Fitting an antibody to a mycobacterial polyketide cyclase family protein

A glutamine forms the very tip of the target chain, just beyond a helix rich in arginine and tyrosine, and the starting antibody was modelled against this end of the protein. The target was a polyketide cyclase / dehydrase and lipid transport protein from Mycobacterium aquaticum, possibly a single domain of it.

Target sequence: MIEIGSRKRNLPAPPHVVFHDLVSPRSAGVRSWLHLLDDEVAPDVLERQESGHVVWSSLWPRRVDARITFELRQGGPGGGTDLRWTLTVDEPAPDESLTGHMRKRINTLIHAKLRYTYGQ

Starting antibody Fv: VH: EVQLQQSGPELVRPGASMKISCKASGYDLDDVIINWVKQSHGKNLEWIGLINPYYDWDSYNQKFKGKATLTVDKSSSTAYMELLSLTSEDSAVYYCARREESPDPFVGFRYWGQGTTLTVSS VL: QAVVTQESALTTSPGETVTLTCRSSTGAVDDDDLANWVQEKPDHLFTGLIGGTSNRAPGVPARFSGSLIGDKAALTITGAQTEDEAIYFCALNLENLWVFGGGTKLTVL

Backbone model:
């Protein structure tokens, strides 16, 4: 497994709220946020820890080996959750175009769509 | 069509508390996020916080923790902000504001109430 | 404490293009800062124009556009009109704190 992307940003919601959303993502209904593309599939939750660790299976049938690891920590004085996502794949890595797409999709789902449901 | 109606102007003495109301009309607000903003000296805007009814959660600017308390009465579609231990520095115009609720609601301060003028004077 | 800085005042004429800017003390403004532009007209008449850097709200005239220019968020009014005379605030979401700029008074003469 090799890392092909990672990003850390603060989300305004507390860790238990973010954790619940990551283990039970909503693709439809009120405050839905997991809006997948036609070539994407819903992830399975492969690992979870109440201490703020969640692992998703791949969103991409073209790279079923991809894994998305979420690490959650209590935010600093401003509160919320410090969330790091890390994208890993088996060798060989995807080409630059697909790698860029995969990173952008995770950012859109987490740091736009999910973040928006928290009111930011 | 979206309208936010705030309670009227208030003149209060130092040390008092007060509650400003913000009533939405014409639709369901159970899941609508309401922001609160302070305008000082007729110009400077400060974000106070927001309340998110879907998650039963509020978020505050650290500066206003202990000063402001945000609540929602879903049955009346009314948001409230209570201000405590008032001083002359709390004299300002206060607004509620909500975001645009389209598929991609990026305009976070689309609709504003008319404002509530608070004067704290001896 | 983060500070958001705007021009204090700008003067333009009907039909001219004018650009207002919004700078963050914490670094370059990017799309994750969710730049919002709000218009205040006399007697506390506030409305949001743009959010998420460039997304114009429904019903806002097409002459208003938002962008990133260098390290700043920008509001451009292409073909300013006399009714555009107002105070324009930007707001940035910096570490989940909304921070408003000081506002730009736009005069259209």
């Amino acid at each position: 497994m090799i890392e092909i992307g990672s990003r850390k940003r603060n989300l305004p919601a507390p860790p238990h709220v973010v954790f619940h959303d990551l283990v039970s993502p909503r693709s439809a209904g009120v405050r839905s946020w997991l809006h997948l593309l036609d070539d994407e599939v819903a992830p399975d939750v492969l690992e979870r820890q109440e201490s703020g660790h969640v692992v998703w299976s791949s969103l991409w049938p073209r790279r079923v080996d991809a894994r998305i690891t979420f690490e959650l920590r209590q935010g600093g004085p401003g509160g919320g959750t410090d969330l790091r996502w890390t994208l890993t794949v088996d060798e060989p890595a995807p080409d630059e175009s697909l790698t860029g797409h995969m990173r952008k999709r995770i950012n859109t789902l987490i740091h736009a769509k999910l973040r928006y449901t928290y009111g930011q | 069509e979206v309208q936010l109606q705030q309670s009227g102007p208030e003149l209060v003495r130092p040390g008092a508390s007060m509650k400003i109301s913000c009533k939405a009309s014409g639709y369901d607000l159970d899941d609508v996020i309401i922001n609160w903003v302070k305008q000082s000296h007729g110009k400077n805007l400060e974000w106070i916080g927001l309340i998110n009814p879907y998650y039963d959660w509020d978020s505050y600017n650290q500066k206003f923790k202990g000063k402001a308390t945000l609540t929602v009465d879903k049955s009346s579609s009314t948001a409230y902000m209570e201000l405590l231990s008032l001083t002359s520095e709390d004299s300002a115009v206060y607004y509620c504001a909500r975001r645009e609720e389209s598929p991609d609601p990026f305009v976070g301060f689309r609709y504003w109430g008319q404002g509530t003028t608070l004067t704290v004077s001896s | 404490q983060a500070v958001v800085t705007q021009e204090s005042a700008l003067t333009t004429s009907p039909g001219e293009t004018v650009t207002l800017t919004c700078r963050s003390s914490t670094g370059a403004v990017d799309d994750d800062d969710l730049a919002n532009w709000v218009q205040e007209k006399p007697d506390h008449l506030f409305t949001g124009l743009i959010g998420g850097t460039s997304n114009r709200a429904p019903g806002v005239p097409a002459r208003f556009s938002g962008s990133l220019i260098g390290d700043k968020a920008a509001l451009t009014i292409t073909g300013a009109q006399t009714e555009d005379e107002a105070i324009y605030f930007c707001a940035l979401n910096l570490e989940n704190l909304w921070v408003f700029g000081g506002g730009t008074k736009l005069t259209v003469l």

All structures and binding effects here are model predictions, and experiments might show something different. Antibody residues carry HC or LC for heavy or light chain, numbered sequentially along each chain, and unprefixed residues belong to the target. A script chose the changes, making each mutant from the best design so far, called the reference.

At the start, HC CDR-H2 lay against P12 to P14, V17, T117 and Y118, and CDR-H3 met Y116. The light chain faced R7, R9, N10, R115 and that terminal glutamine, Q120.

The mutant combining HC E100P and HC P105G was predicted to bind the target worse. Both positions lie in CDR-H3, where HC P105 had rested against Y116 and HC E100 had grazed it. The mutant could not be placed on the target with confidence, so its contacts are unknown. Proline restricts a backbone and glycine loosens it, so the pair may have reshaped the loop, though neither can be blamed alone.

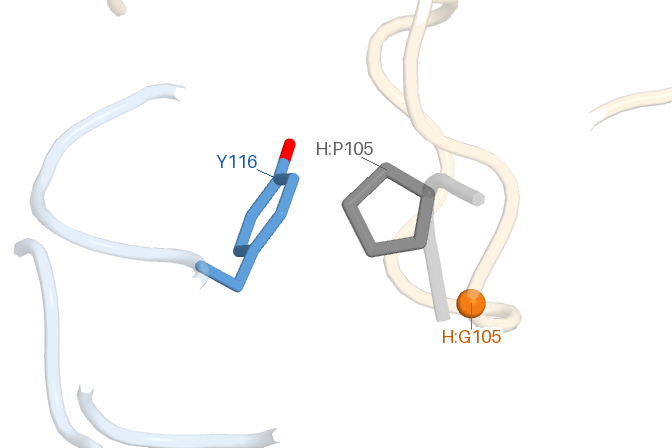
HC P105G near target Y116, with the mutant laid onto the earlier design's pose; in close-ups the old side chain is gray, the new one orange and target residues blue. In every panel, a dashed line is a polar contact in that particular model; a bond that most other predictions lack is treated as absent in the text.

HC W57F was predicted to enhance affinity, and it became the reference. In CDR-H2, the tryptophan had covered P12, A13, P14 and Y118. Phenylalanine kept those partners, while nearby HC N52 gained a hydrogen bond to the Y118 backbone. Prolines offer good nonpolar surfaces for an aromatic ring, and the smaller ring may have let the loop settle more snugly.

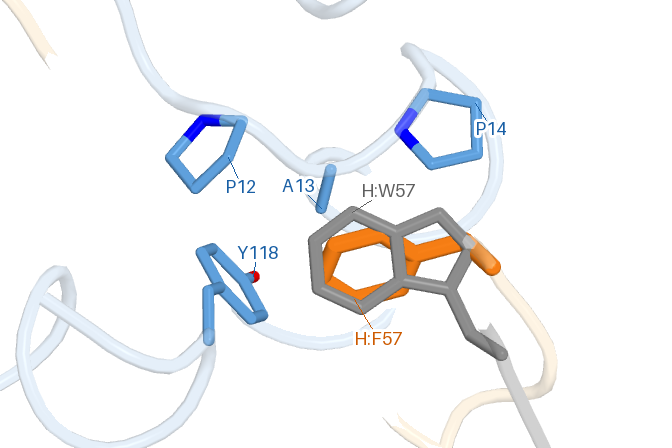
HC W57F with target P12, A13, P14 and Y118.

The modelled effect of LC E95D on binding was neutral, so the reference stayed. This CDR-L3 residue only brushed N10, whether as glutamate or as the shorter aspartate. LC N96 picked up a hydrogen bond to the L11 backbone, with no evident benefit. Shortening a peripheral side chain while keeping its charge apparently mattered little.

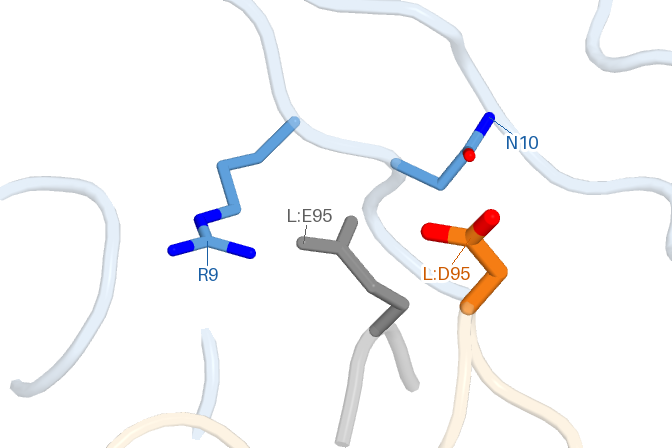
LC E95D with target R9 and N10.

With HC F57V and HC E100G together, the interface was predicted to bind worse, and the pair was dropped. Valine hardly reached the P12, A13, P14 and Y118 patch that phenylalanine had covered. Glycine at HC 100 lost a backbone hydrogen bond to Y116, and HC D31 lost one to R31. New contacts from HC R99 and HC V107 to Y116, and from LC N96 to R115, did not compensate. The uncovered patch is a plausible cause, but so is a looser CDR-H3.

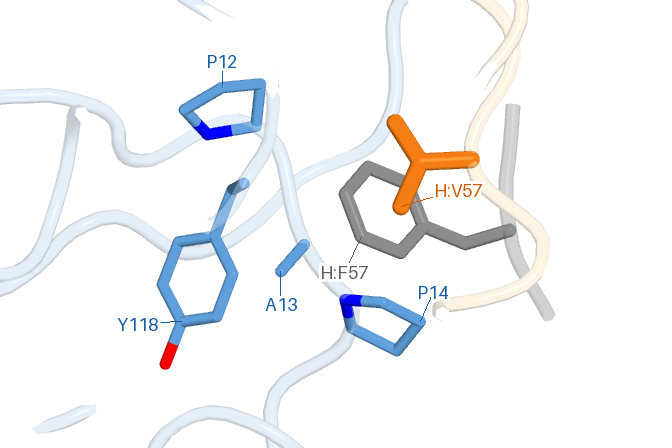
HC F57V with target P12, A13, P14 and Y118.

The LC N93D mutant was predicted to bind about as well as the reference and was not kept. In CDR-L3, the asparagine had hydrogen bonded to Q120. Aspartate instead leaned on Q120, formed a salt bridge with R115 and made a backbone hydrogen bond with R9, while LC W98 bonded to Q120. An acid suits this arginine-rich surface, but the cost of pulling a charge out of water may have cancelled the gain.

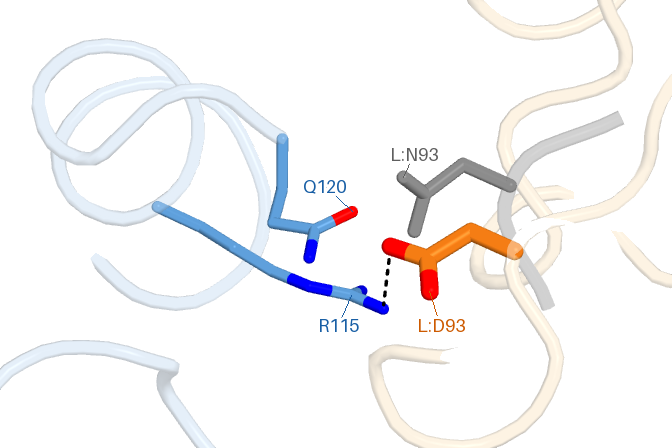
LC N93D with target R115 and Q120.

HC Y55W was predicted to reduce affinity sharply and was discarded. This CDR-H2 tyrosine had nestled against V17, T117 and Y118 while hydrogen bonding to D21 and R26. With tryptophan, no reliable binding pose emerged. The larger ring may simply not fit there, although there were no dependable contacts to check that idea against.

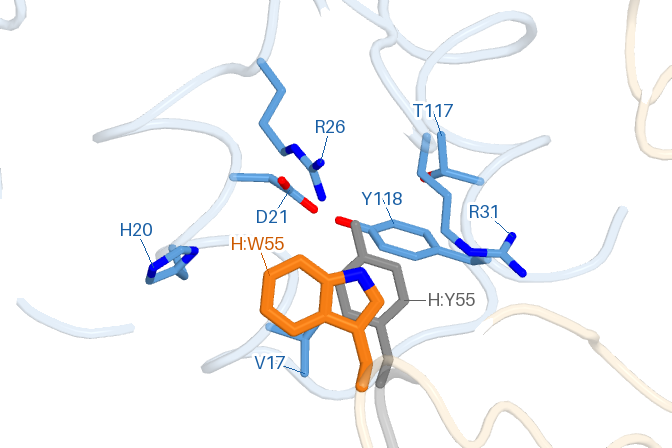
HC Y55W with target V17, D21, R26, T117 and Y118.

The computed effect of HC F57Y together with LC D33Y was strongly detrimental, leaving the reference unchanged. Tyrosine at HC 57 kept P12 and A13 but let go of P14 and Y118. LC 33, in CDR-L1, had no lasting contact before or after. HC Y55 also slipped off T117, and LC D32 lost its backbone hydrogen bond to R115, though LC N96 gained a bond to that arginine. The added hydroxyl may have displaced the ring, or removing an acid near a basic surface may have hurt. This mutant could not separate the two.

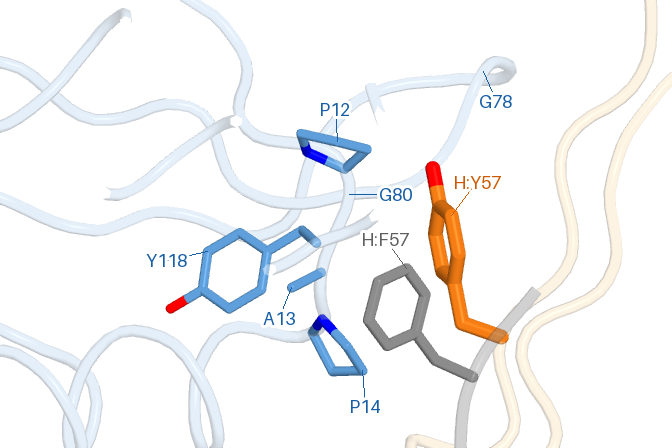
HC F57Y with target P12, A13, P14 and Y118.

For HC Y55P, the interface was predicted to bind worse, and the change was rejected. Proline retained only V17, giving up the packing on T117 and Y118 and the hydrogen bonds to D21 and R26. HC N52 also lost its bonds to the T117 and Y118 backbone. Both HC N52 and HC Y54 now hydrogen bonded to R31, although HC Y54 no longer lay against it. Proline probably filled too little of the site and disturbed the surrounding loop.

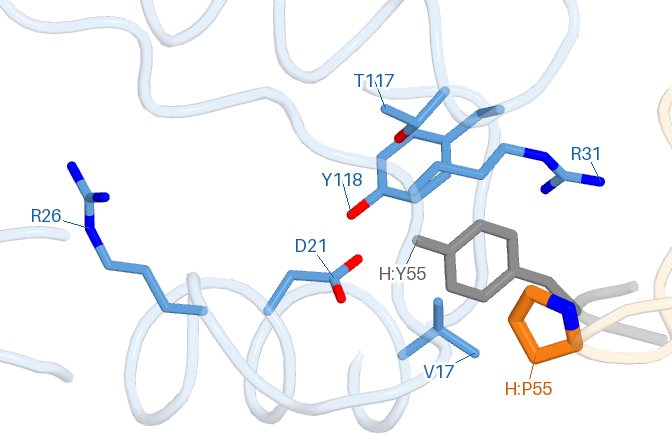
HC Y55P with target V17, D21, R26, T117 and Y118.

The LC L34I mutant was expected to bind about as well as the reference, which stayed in place. In CDR-L1, leucine had touched Q120, and isoleucine touched both Q120 and R115. The two side chains match in size and are both nonpolar, so moving the branch probably changed little of consequence.

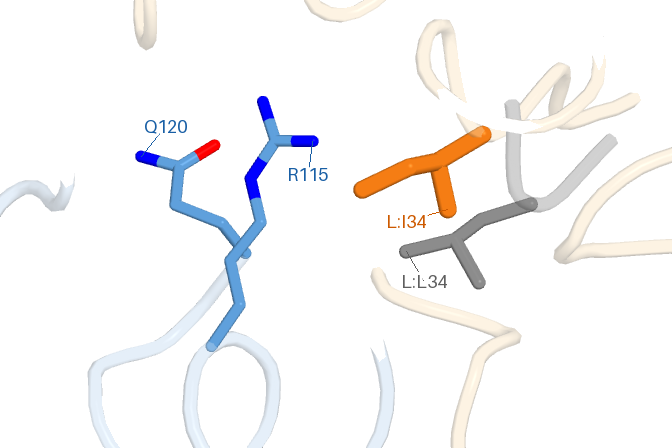
LC L34I with target R115 and Q120.

HC Y55H with HC P105D came out as affinity-neutral in the predictions and was not carried forward. Histidine kept the packing on V17, T117 and Y118 but lost the hydrogen bonds to D21 and R26. Aspartate at HC 105 only skimmed Y116, as proline had in this reference, and HC L50 gained contact with Q120. Set beside tryptophan and proline, this suggests that a flat ring of modest size matters more at HC 55 than the hydrogen bonds do, unless the aspartate masked a loss.

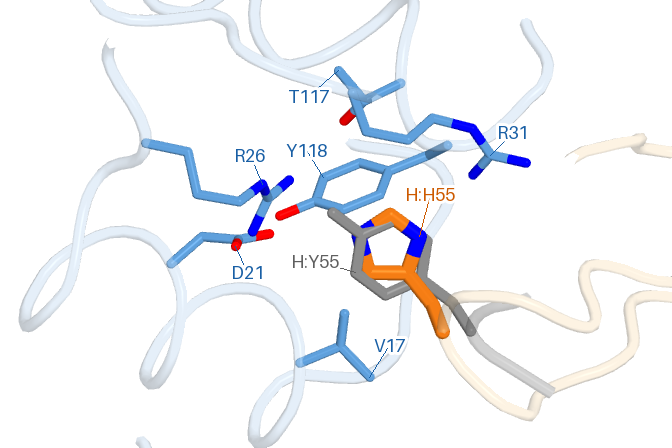
HC Y55H with target V17, D21, R26, T117 and Y118.

The predicted effect of HC Y54S on binding was neutral, and the tyrosine was retained. It had lain against R31 from CDR-H2, whereas serine found no consistent partner. The antibody shifted on the target, losing the contacts from HC D31 to R31, HC L50 to G119 and HC N52 to the T117 backbone. In exchange, HC S59 and LC N96 reached G78, and LC N96 bonded to the L11 backbone. The ring seemed dispensable, perhaps because the new pose made up for it.

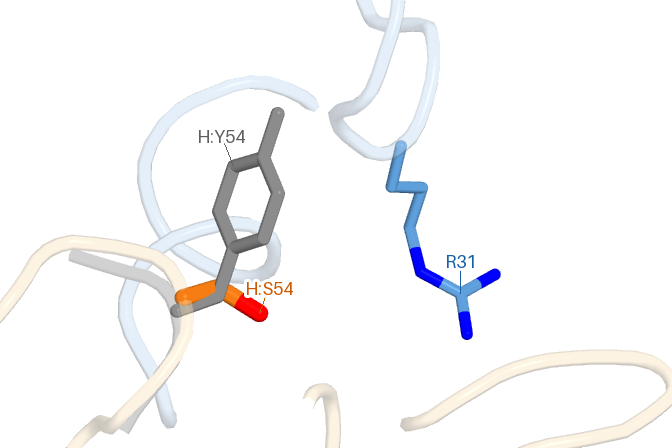
HC Y54S with target R31.

With LC L34M and LC N96S, the interface was predicted to bind far better, and this mutant became the reference. Methionine, longer and more flexible than leucine, left Q120 and reached A112 on the target helix. The asparagine had touched N10 and L11 and bonded to the N10 backbone. Serine gave up L11 but bonded to both the backbone and side chain of N10, and its own backbone bonded to Q120. Nearby, LC N93 gained packing and a backbone hydrogen bond with R115, and LC E95 bonded to the N10 backbone. The light chain appeared to seat more closely, but the credit belongs to the pair.

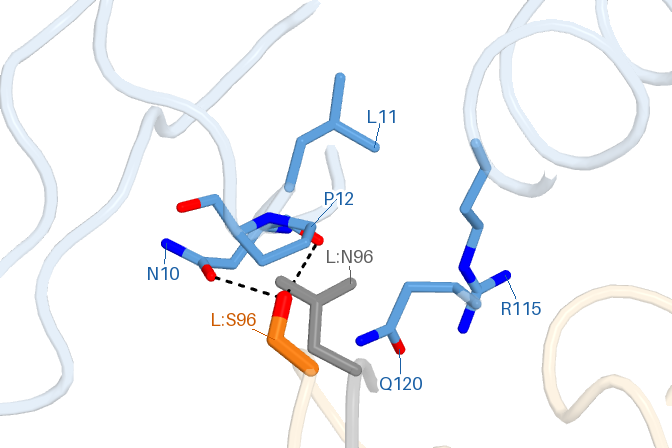
LC N96S with target N10, L11, R115 and Q120.

The mutant carrying LC D32V and LC S96Y was predicted to bind far worse and was set aside. In CDR-L1, the aspartate had formed salt bridges with R7 and R9 and a hydrogen bond to N107. Valine lost these, touching R9 and H111 and keeping the backbone bond to R115. Tyrosine at LC 96 lay against N10 and G78 and kept the backbone bond to Q120, but no longer hydrogen bonded to N10. HC N52, LC N93 and LC E95 lost hydrogen bonds as well. Removing an acid paired with arginines is a likely cause, though the bulky tyrosine may have contributed.

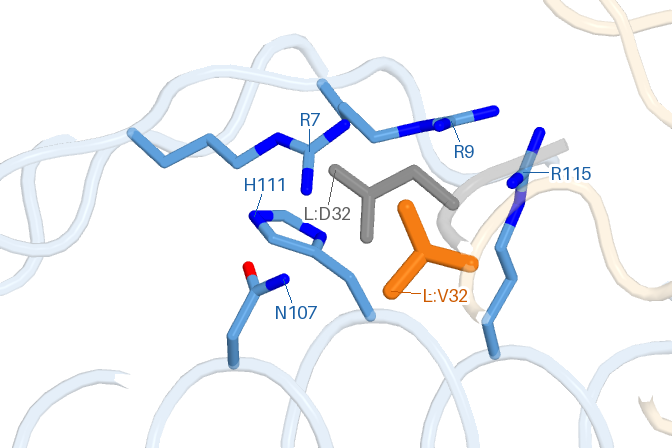
LC D32V with target R7, R9, N107, H111 and R115.

LC S96I alone was predicted to be affinity-neutral, so serine stayed. Isoleucine gave up the hydrogen bonds to N10, spread across N10, L11 and P12, and kept the backbone bond to Q120. Nonpolar packing could apparently substitute for serine's polar contacts, which argues against its hydroxyl being the sole source of the earlier gain.

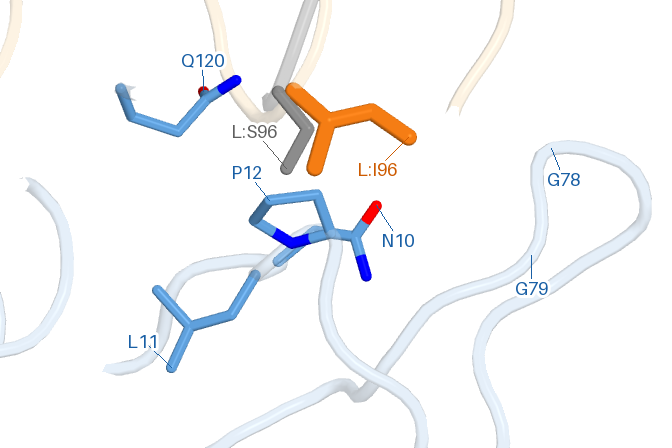
LC S96I with target N10, L11, P12 and Q120.

The best design overall carried HC W57F, LC L34M and LC N96S. It was predicted to bind far better than the start, with a confidently modelled interface.

Final antibody Fv: VH: EVQLQQSGPELVRPGASMKISCKASGYDLDDVIINWVKQSHGKNLEWIGLINPYYDFDSYNQKFKGKATLTVDKSSSTAYMELLSLTSEDSAVYYCARREESPDPFVGFRYWGQGTTLTVSS VL: QAVVTQESALTTSPGETVTLTCRSSTGAVDDDDMANWVQEKPDHLFTGLIGGTSNRAPGVPARFSGSLIGDKAALTITGAQTEDEAIYFCALNLESLWVFGGGTKLTVL

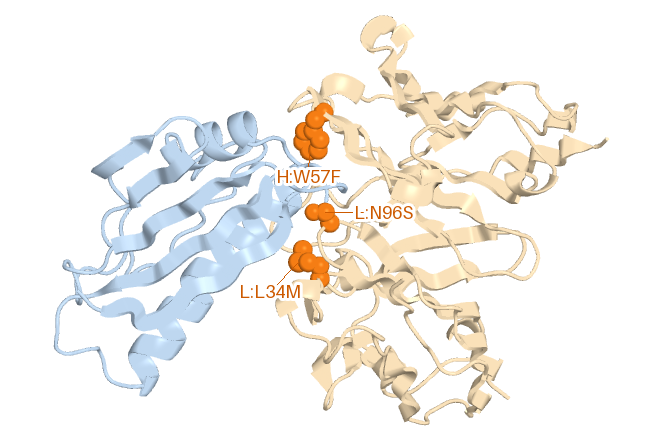
The whole final complex, with the target pale blue, the antibody pale orange and the side chains that differ from the start as orange spheres.

Against this target, the predictions favor a pair of modest aromatic rings in CDR-H2: phenylalanine at HC 57 over P12, A13, P14 and Y118, and tyrosine, or possibly histidine, at HC 55 against V17, T117 and Y118. On the light chain, they favor an acid at LC 32 facing R7 and R9, and methionine at LC 34 reaching A112, paired with serine or isoleucine at LC 96 beside N10 and Q120. HC 54, LC 93 and LC 95 tolerated the alternatives tried.

The predictions argue most directly against tryptophan or proline at HC 55. They also caution against valine or tyrosine at HC 57, proline and glycine swaps in CDR-H3 near Y116, loss of the CDR-L1 acids, and tyrosine at LC 96, though each of these was seen only alongside another change.